# Shaping a helical minibinder against YbeY

A phenylalanine projects from a helix of the endoribonuclease YbeY, with an arginine beside it and a set of strands nearby. This target, from the Terrabacteria group, is paired here with a 70-residue minibinder. All structures and binding changes described are computed rather than measured, and reflect how a predictive model judges each variant's interface.

Target sequence: MTPAPPEPSEPGSRPRAPRPARSTRRPRTQVHVQVDDPYVAEVDARSLKEVVVATLLAEGRPGVEVTVVITGDEAVAGLNARFCGVDGPTDVLSFPAQEPAGGFVAAPGAASYLGDIVIALPYTRRQAAELGRSLADELRLLAVHGALHLLGYDHAQPDDEAAMWARQDAVLGRRANSKWQIANSK

Starting binder: MKTIREKAEETMKAINAYYDEKFREIEAKADEMSEEEVRRAKNALASQYLRELRLFIADVKEMRREEARQ

The two are predicted to dock like this:
């Protein structure tokens, strides 16, 4: 008593319905960029998506899902206080999603959720101006940095810091420099 | 009868209170967890919070679109 309902079969007027071909796609890298309404005109969401995708692929992690949130200083400060125990805004926060315990099995073709990258746009705008950099360049740098953090790199480890600098440079097509260290230091 | 703004404010307050409570629950159990486990739990909670905020914002936008059609 285990009926296996067949898919509606085409042909074979009679005897054997062929099995329908299973349409499967490899899990795609999915990067979502959400920009709060006040900042939409200042953000090239496609450019941010592209550098995060490039980072994930260069790190051998296709088929994952990431959200980049571009928001205001107060929202970032609230997250920082609520979940990190630190007062005040910062330029970027990363929140890795916890892997499911107990061998959770994703549906075929579903991407694994890696986590969120949250960027404070007004803070970043001020920082870019102080460094003589465009806002677009600074946002791309922070998005790449946040993606590396989601992948497990950590500033507190010297080997990870050097590796993060090298990876950022490779993806952005330029040398990362001490200005990045200043952007992260507080 | 509550306005959309008043409903949204009440819902946001409830969301924040729920996640503040869940954060405190993680901290209350921290002595039974490794530092990595605590960090992962807090990060996962933040990720869930951000997803709930996205759904909430979408709901408010839909309610306002419905009001505007009337």
């Amino acid at each position: 008593m285990t009926p296996a309902p067949p898919e509606p079969s085409e042909p074979g007027s009679r005897p054997r319905a062929p099995r329908p071909a299973r349409s499967t796609r490899r899990p795609r890298t999915q990067v979502h960029v959400q920009v709060d309404d006040p900042y939409v005109a200042e953000v090239d969401a496609r450019s941010l998506k592209e550098v995060v995708v490039a980072t994930l692929l260069a790190e051998g992690r296709p088929g994952v899902e990431v959200t980049v949130v571009i928001t205001g200083d107060e929202a970032v400060a609230g997250l920082n206080a609520r979940f990190c125990g630190v007062d005040g805004p910062t330029d970027v926060l990363s929140f890795p999603a916890q892997e499911p315990a107990g061998g959770f099995v994703a549906a075929p073709g579903a991407a694994s959720y890696l986590g969120d990258i949250v960027i404070a746009l007004p803070y970043t705008r001020r920082q870019a101006a102080e460094l003589g950099r465009s806002l677009a360049d600074e946002l791309r740098l922070l998005a790449v940095h946040g993606a590396l953090h989601l992948l497990g790199y950590d500033h507190a480890q010297p080997d990870d810091e050097a590796a993060m600098w090298a990876r950022q440079d490779a993806v952005l097509g330029r040398r990362a420099n001490s200005k990045w260290q200043i952007a992260n230091s507080k | 009868m509550k306005t959309i703004r008043e409903k949204a404010e009440e819902t946001m307050k409830a969301i924040n209170a729920y996640y503040d409570e869940k954060f405190r629950e993680i901290e209350a159990k921290a002595d039974e967890m490794s530092e990595e486990e605590v960090r992962r739990a807090k990060n996962a909670l933040a990720s869930q919070y951000l997803r709930e905020l996205r759904l909430f914002i979408a709901d408010v936008k839909e309610m306002r679109r419905e009001e505007a059609r009337q």

At the start, the binder's first helix meets target R82 and that phenylalanine, F83. Its second helix also touches F83 and runs past target L79, F95 and D116. Each step makes substitutions in the parent, meaning the best binder design so far.

## The strands and the neighbouring helix

Step 1 substitutes R to Y at position 54, where the arginine lies against target Q34 and T67 and forms a salt bridge with D116. Here the substitution raises predicted binding, and it is carried forward. The tyrosine contacts target Q34 and V69 and hydrogen-bonds to D36, while the binder shifts and its R51 reaches target Y113. A ring with a polar tip plausibly suits this partly nonpolar, partly polar surface.

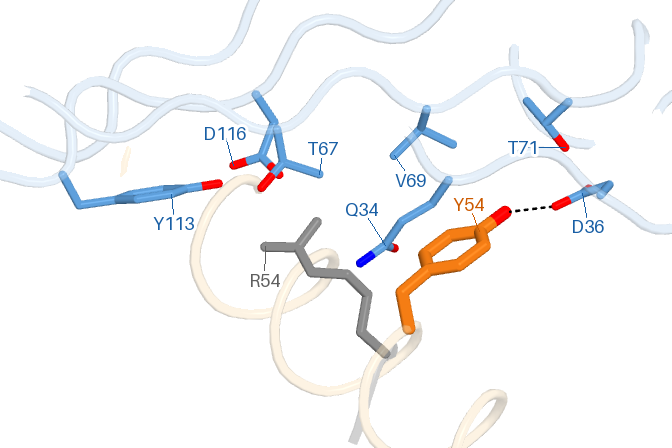
R to Y at position 54 near target Q34, D36, V69 and D116, with the old side chain gray, the new one orange and target residues blue. Only one of the repeated predictions is pictured each time, with dashes for its possible hydrogen bonds; a bond that most other predictions lack is treated as absent in the text.

Step 2 combines F to L at position 23 with L to F at position 50. Binder F23 touches target R82 and F83, while L50 sits among target L79, F95 and D116. Relative to the parent, the pair makes the predicted interaction far weaker. The model cannot place the variant reliably, and neither substitution can be blamed alone.

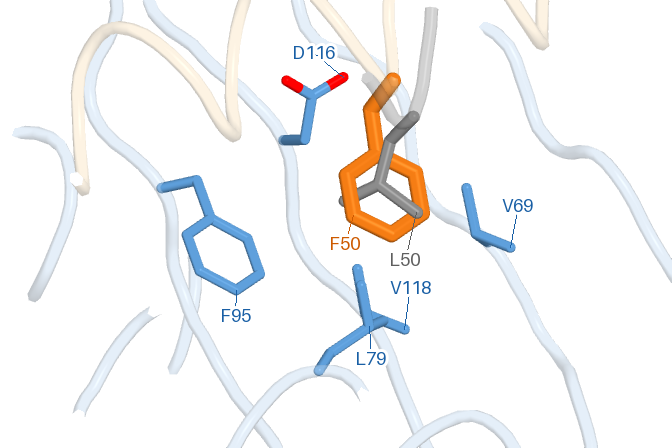
L to F at position 50, with target L79, F95 and D116.

Step 3 substitutes Y to L at position 49, whose ring rests against target L79 and F83. Predicted affinity turns out much lower. No dependable arrangement emerges, possibly because leucine cannot cover this nonpolar patch as a broad ring does.

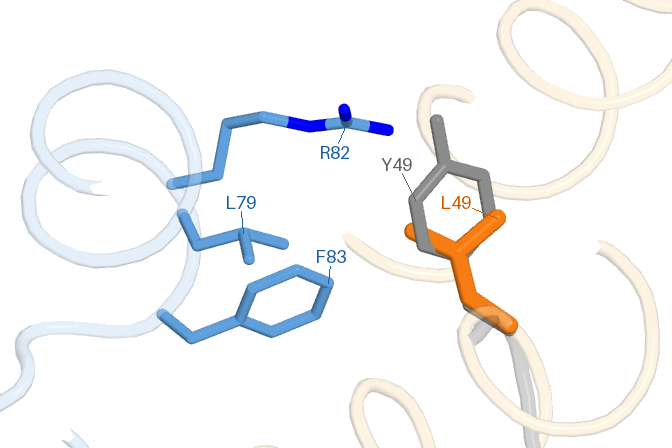
Y to L at position 49, with target L79, R82 and F83.

## Around target R82 and the rim

Step 4 pairs N to D at position 16 with R to Q at position 39. In the parent, N16 only grazes target R82, and R39 has no consistent partner. The variant is predicted to be the stronger binder, so both substitutions stay. In a shifted pose, binder D16 forms a salt bridge and a backbone hydrogen bond with target R82, and Q39 hydrogen-bonds to the backbone of target F83. Charge pairing is an attractive explanation, but the two contributions are not separated.

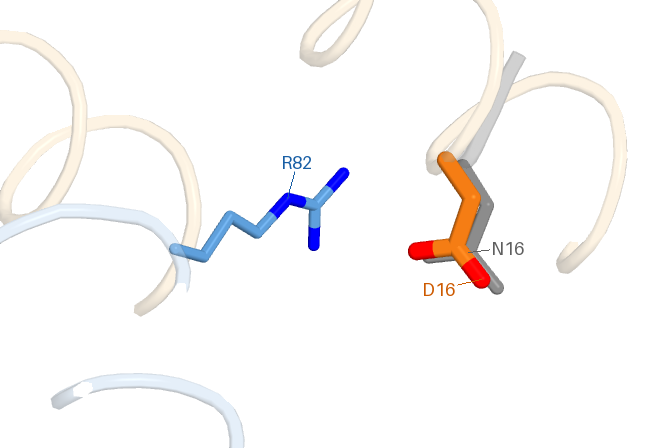
N to D at position 16, with target R82.

Step 5 substitutes Y to V at position 19, where the tyrosine just brushes target R82. Computed affinity increases, and this variant becomes the parent. The valine settles against target R82 and F83 as the pose shifts, and binder F23 loses its contact with R82. The compact side chain may let the first helix fit more closely.

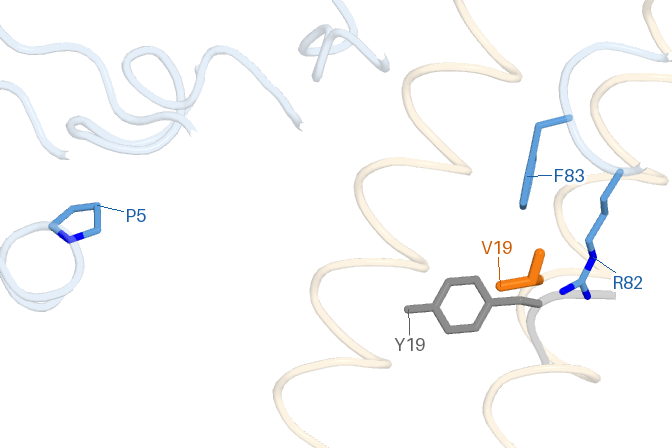
Y to V at position 19, with target R82 and F83.

Step 6 substitutes R to K at position 40, which has marginal contact with target Q98. Here the substitution keeps predicted binding about steady, and the parent is retained. Lysine likewise skims Q98. New contacts appear elsewhere, from binder I26 and A41 to target F104 and from binder A44 to target E99, but bring no evident benefit.

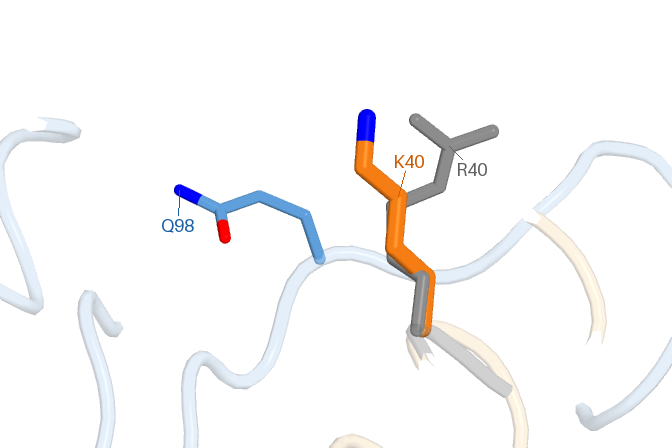
R to K at position 40, with target Q98.

Step 7 substitutes Q to M at position 39, the glutamine that hydrogen-bonds to the backbone of target F83. The modelled interaction is neither clearly stronger nor weaker, so Q39 stays. Methionine finds no lasting contact, which suggests that the hydrogen bond is dispensable. The gain in step 4 may therefore come from adding D16, removing R39, or both.

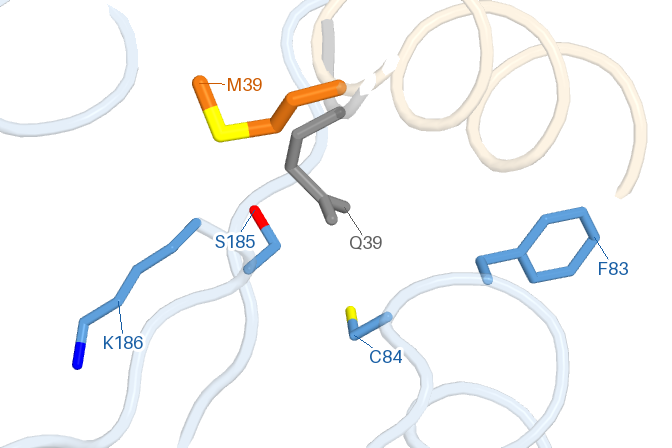
Q to M at position 39, with target F83 and C84.

## The patch of target L79, F83 and F95

Step 8 substitutes L to G at position 50, the leucine lying among target L79, F95 and D116. Expected affinity turns out far lower, and the binder's placement becomes uncertain. Glycine offers no side chain to bury and tends to destabilize helices, and either effect could matter.

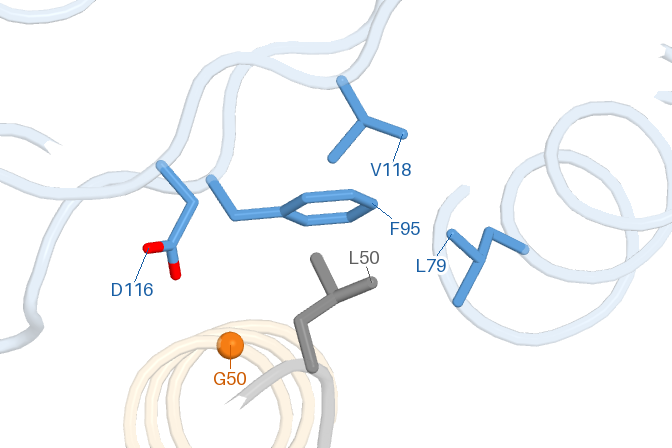
L to G at position 50, with target L79, F95, D116 and V118.

Step 9 joins R to Q at position 40 with A to F at position 46. The arginine grazes target Q98, while the alanine sits against target F83 and F95. Versus the parent, the variant is predicted to be a much weaker binder. It has no reliable pose. A ring probably crowds the space that a methyl group fills, although the change at position 40 may contribute.

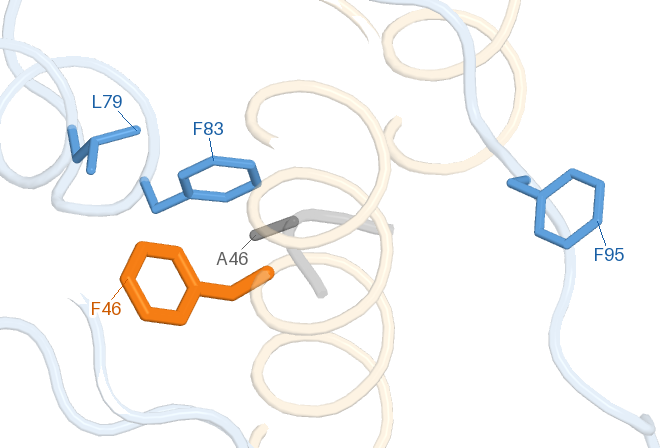
A to F at position 46, with target L79, F83 and F95.

Step 10 substitutes L to M at position 45, which leans on target F83. Computed affinity decreases relative to the parent. Methionine still touches F83, so the contacts alone do not explain the loss.

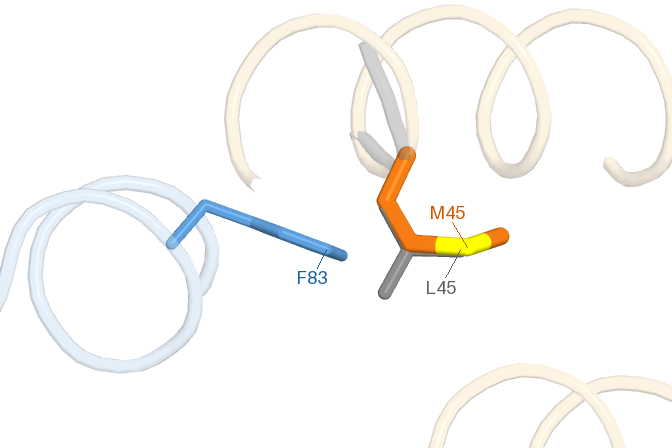
L to M at position 45, with target F83.

Step 11 substitutes F to W at position 23, another neighbour of target F83. Here the substitution lowers predicted binding. Tryptophan keeps that contact, but binder S47 loses touch with target A97. The larger ring may disturb how the second helix sits.

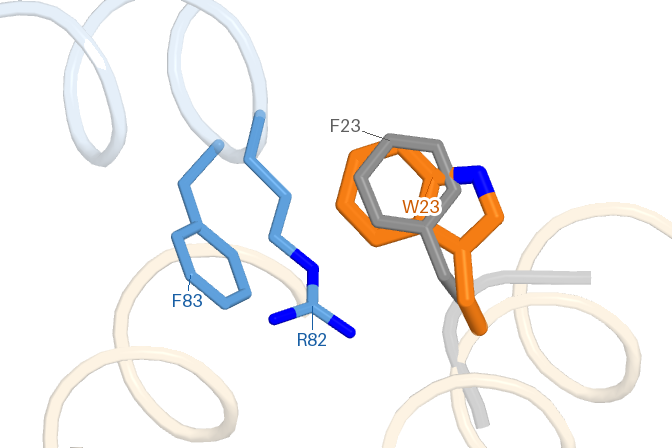
F to W at position 23, with target R82 and F83.

Step 12 substitutes L to D at position 50, again replacing the contact with target L79, F95 and D116. Relative to the parent, the modelled interaction is far weaker, with no trustworthy pose. A carboxylate is probably costly to bury among nonpolar groups, especially beside the acidic D116.

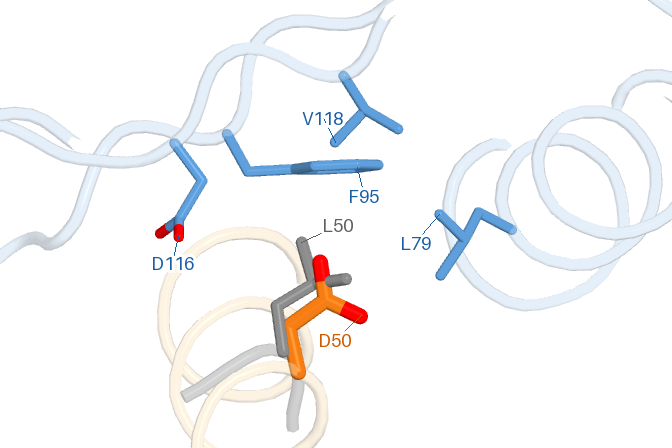
L to D at position 50, overlaid on the parent's pose, with target L79, F95 and D116.

Step 13 substitutes L to K at position 50, giving the same site the opposite charge. Predicted affinity turns out much lower, and the model cannot settle on a placement. Although lysine could in principle pair with target D116, the nonpolar character of this site appears to matter more.

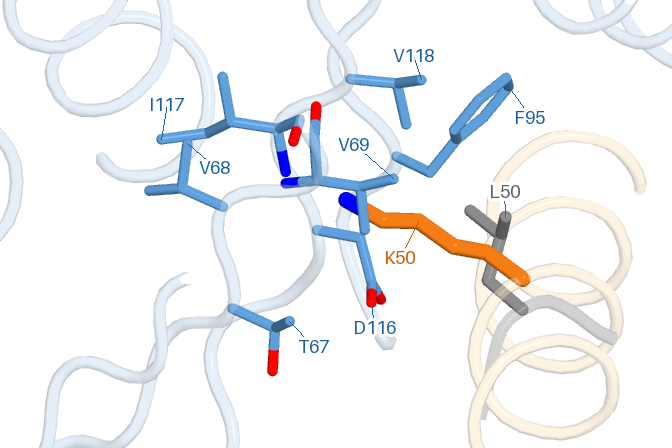
L to K at position 50, overlaid on the parent's pose, with target V69, F95, D116 and V118.

## Along the binder's second helix

Step 14 combines L to Y at position 50 with K to R at position 61. The leucine contacts target L79, F95 and D116, and the lysine forms a salt bridge with target D37. The variant is expected to bind far more weakly than the parent, and its pose is uncertain. Together with step 2, this suggests that an aromatic ring fits poorly at position 50, though neither step tests one alone.

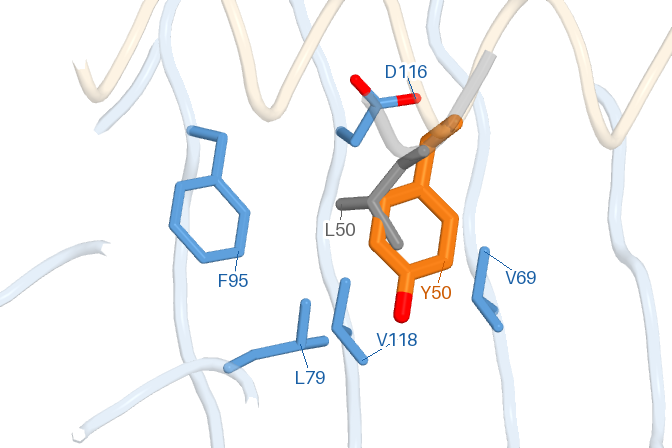
L to Y at position 50, with target V69, L79, F95 and D116.

Step 15 pairs L to V at position 45, beside target F83, with L to M at position 50, beside target L79, F95 and D116. Computed affinity decreases relative to the parent. Valine still meets F83, while methionine keeps L79 and D116 but trades F95 for target V69. Binder F23 also regains target R82. Either the smaller valine or the lost F95 contact could be responsible.

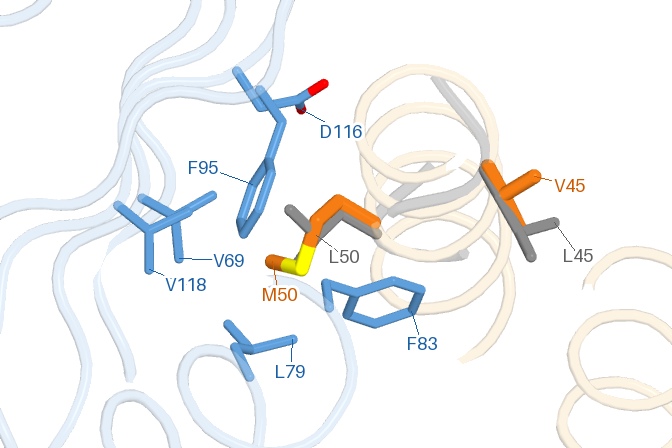
L to V at position 45 and L to M at position 50, with target V69, L79, F83 and F95.

Step 16 substitutes A to E at position 44, which lightly touches target P96 and A97. Here the substitution sharply lowers predicted binding. Glutamate makes the same faint contacts, so they leave the size of the loss unexplained.

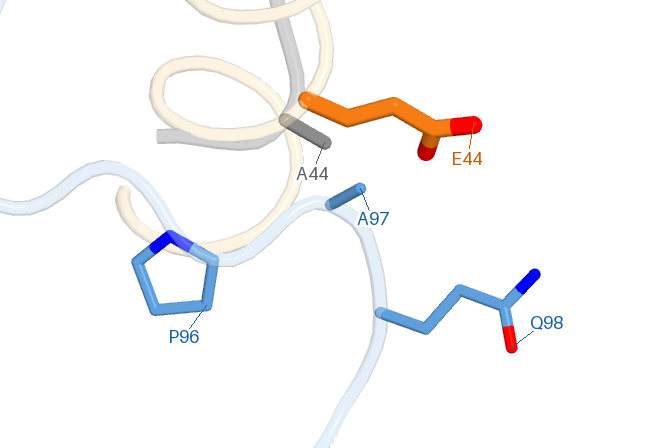
A to E at position 44, with target P96, A97 and Q98.

Step 17 substitutes L to W at position 45, the leucine against target F83. Relative to the parent, the predicted interaction is far weaker, and no reliable complex emerges. Tryptophan may be too bulky. Since the methionine and valine variants also fall short, leucine's particular shape seems to suit this spot.

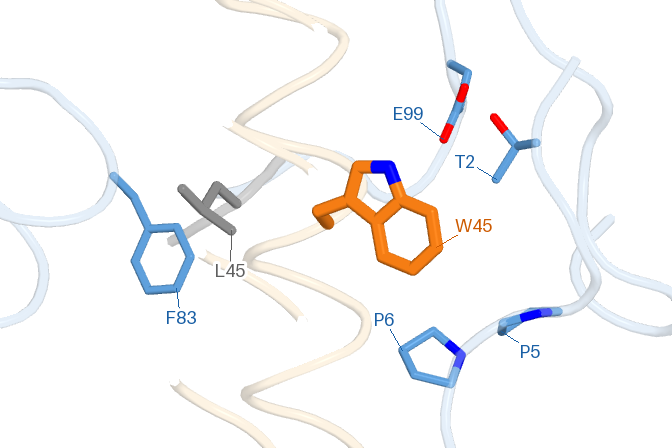
L to W at position 45, with target P5, P6, F83 and E99.

## What the YbeY surface asks of a binder

The best design is the one from step 5, carrying Y54, D16, Q39 and V19. It is predicted to bind far better than the start, and its interface is modelled with confidence.

Final binder: MKTIREKAEETMKAIDAYVDEKFREIEAKADEMSEEEVQRAKNALASQYLRELYLFIADVKEMRREEARQ

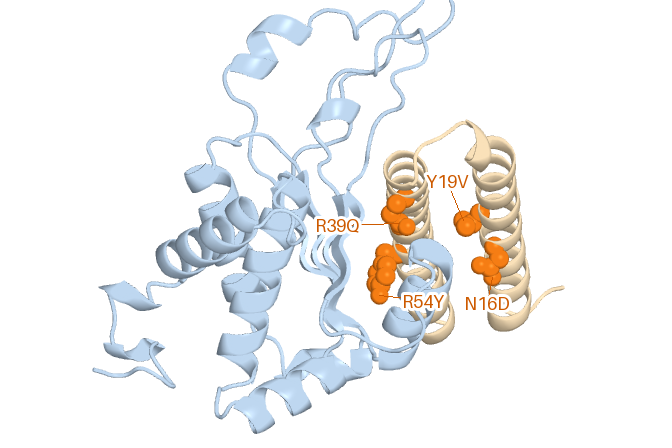
The whole final complex, with the target pale blue, the binder pale orange and side chains that differ from the start as orange spheres.

The predictions favor a closely fitted nonpolar core over target L79, F83 and F95. On the binder, that means leucine at positions 45 and 50, tyrosine at 49, phenylalanine at 23, a compact valine at 19 and probably a small residue at 46.

Around this core, the favored design pairs binder D16 and D20 with target R82, binder S47 with target D116, and binder K61 with target D37. Tyrosine is preferred to arginine at position 54, where it lies on the strands and hydrogen-bonds to target D36. There is some freedom at the rim, where methionine at position 39 and lysine at 40 are tolerated.

The predictions disfavor glycine or a charge at position 50, leucine at 49, methionine or tryptophan at 45, tryptophan at 23 and glutamate at 44. Aromatic rings at 46 and 50 also look unfavorable, though that evidence comes only from paired substitutions.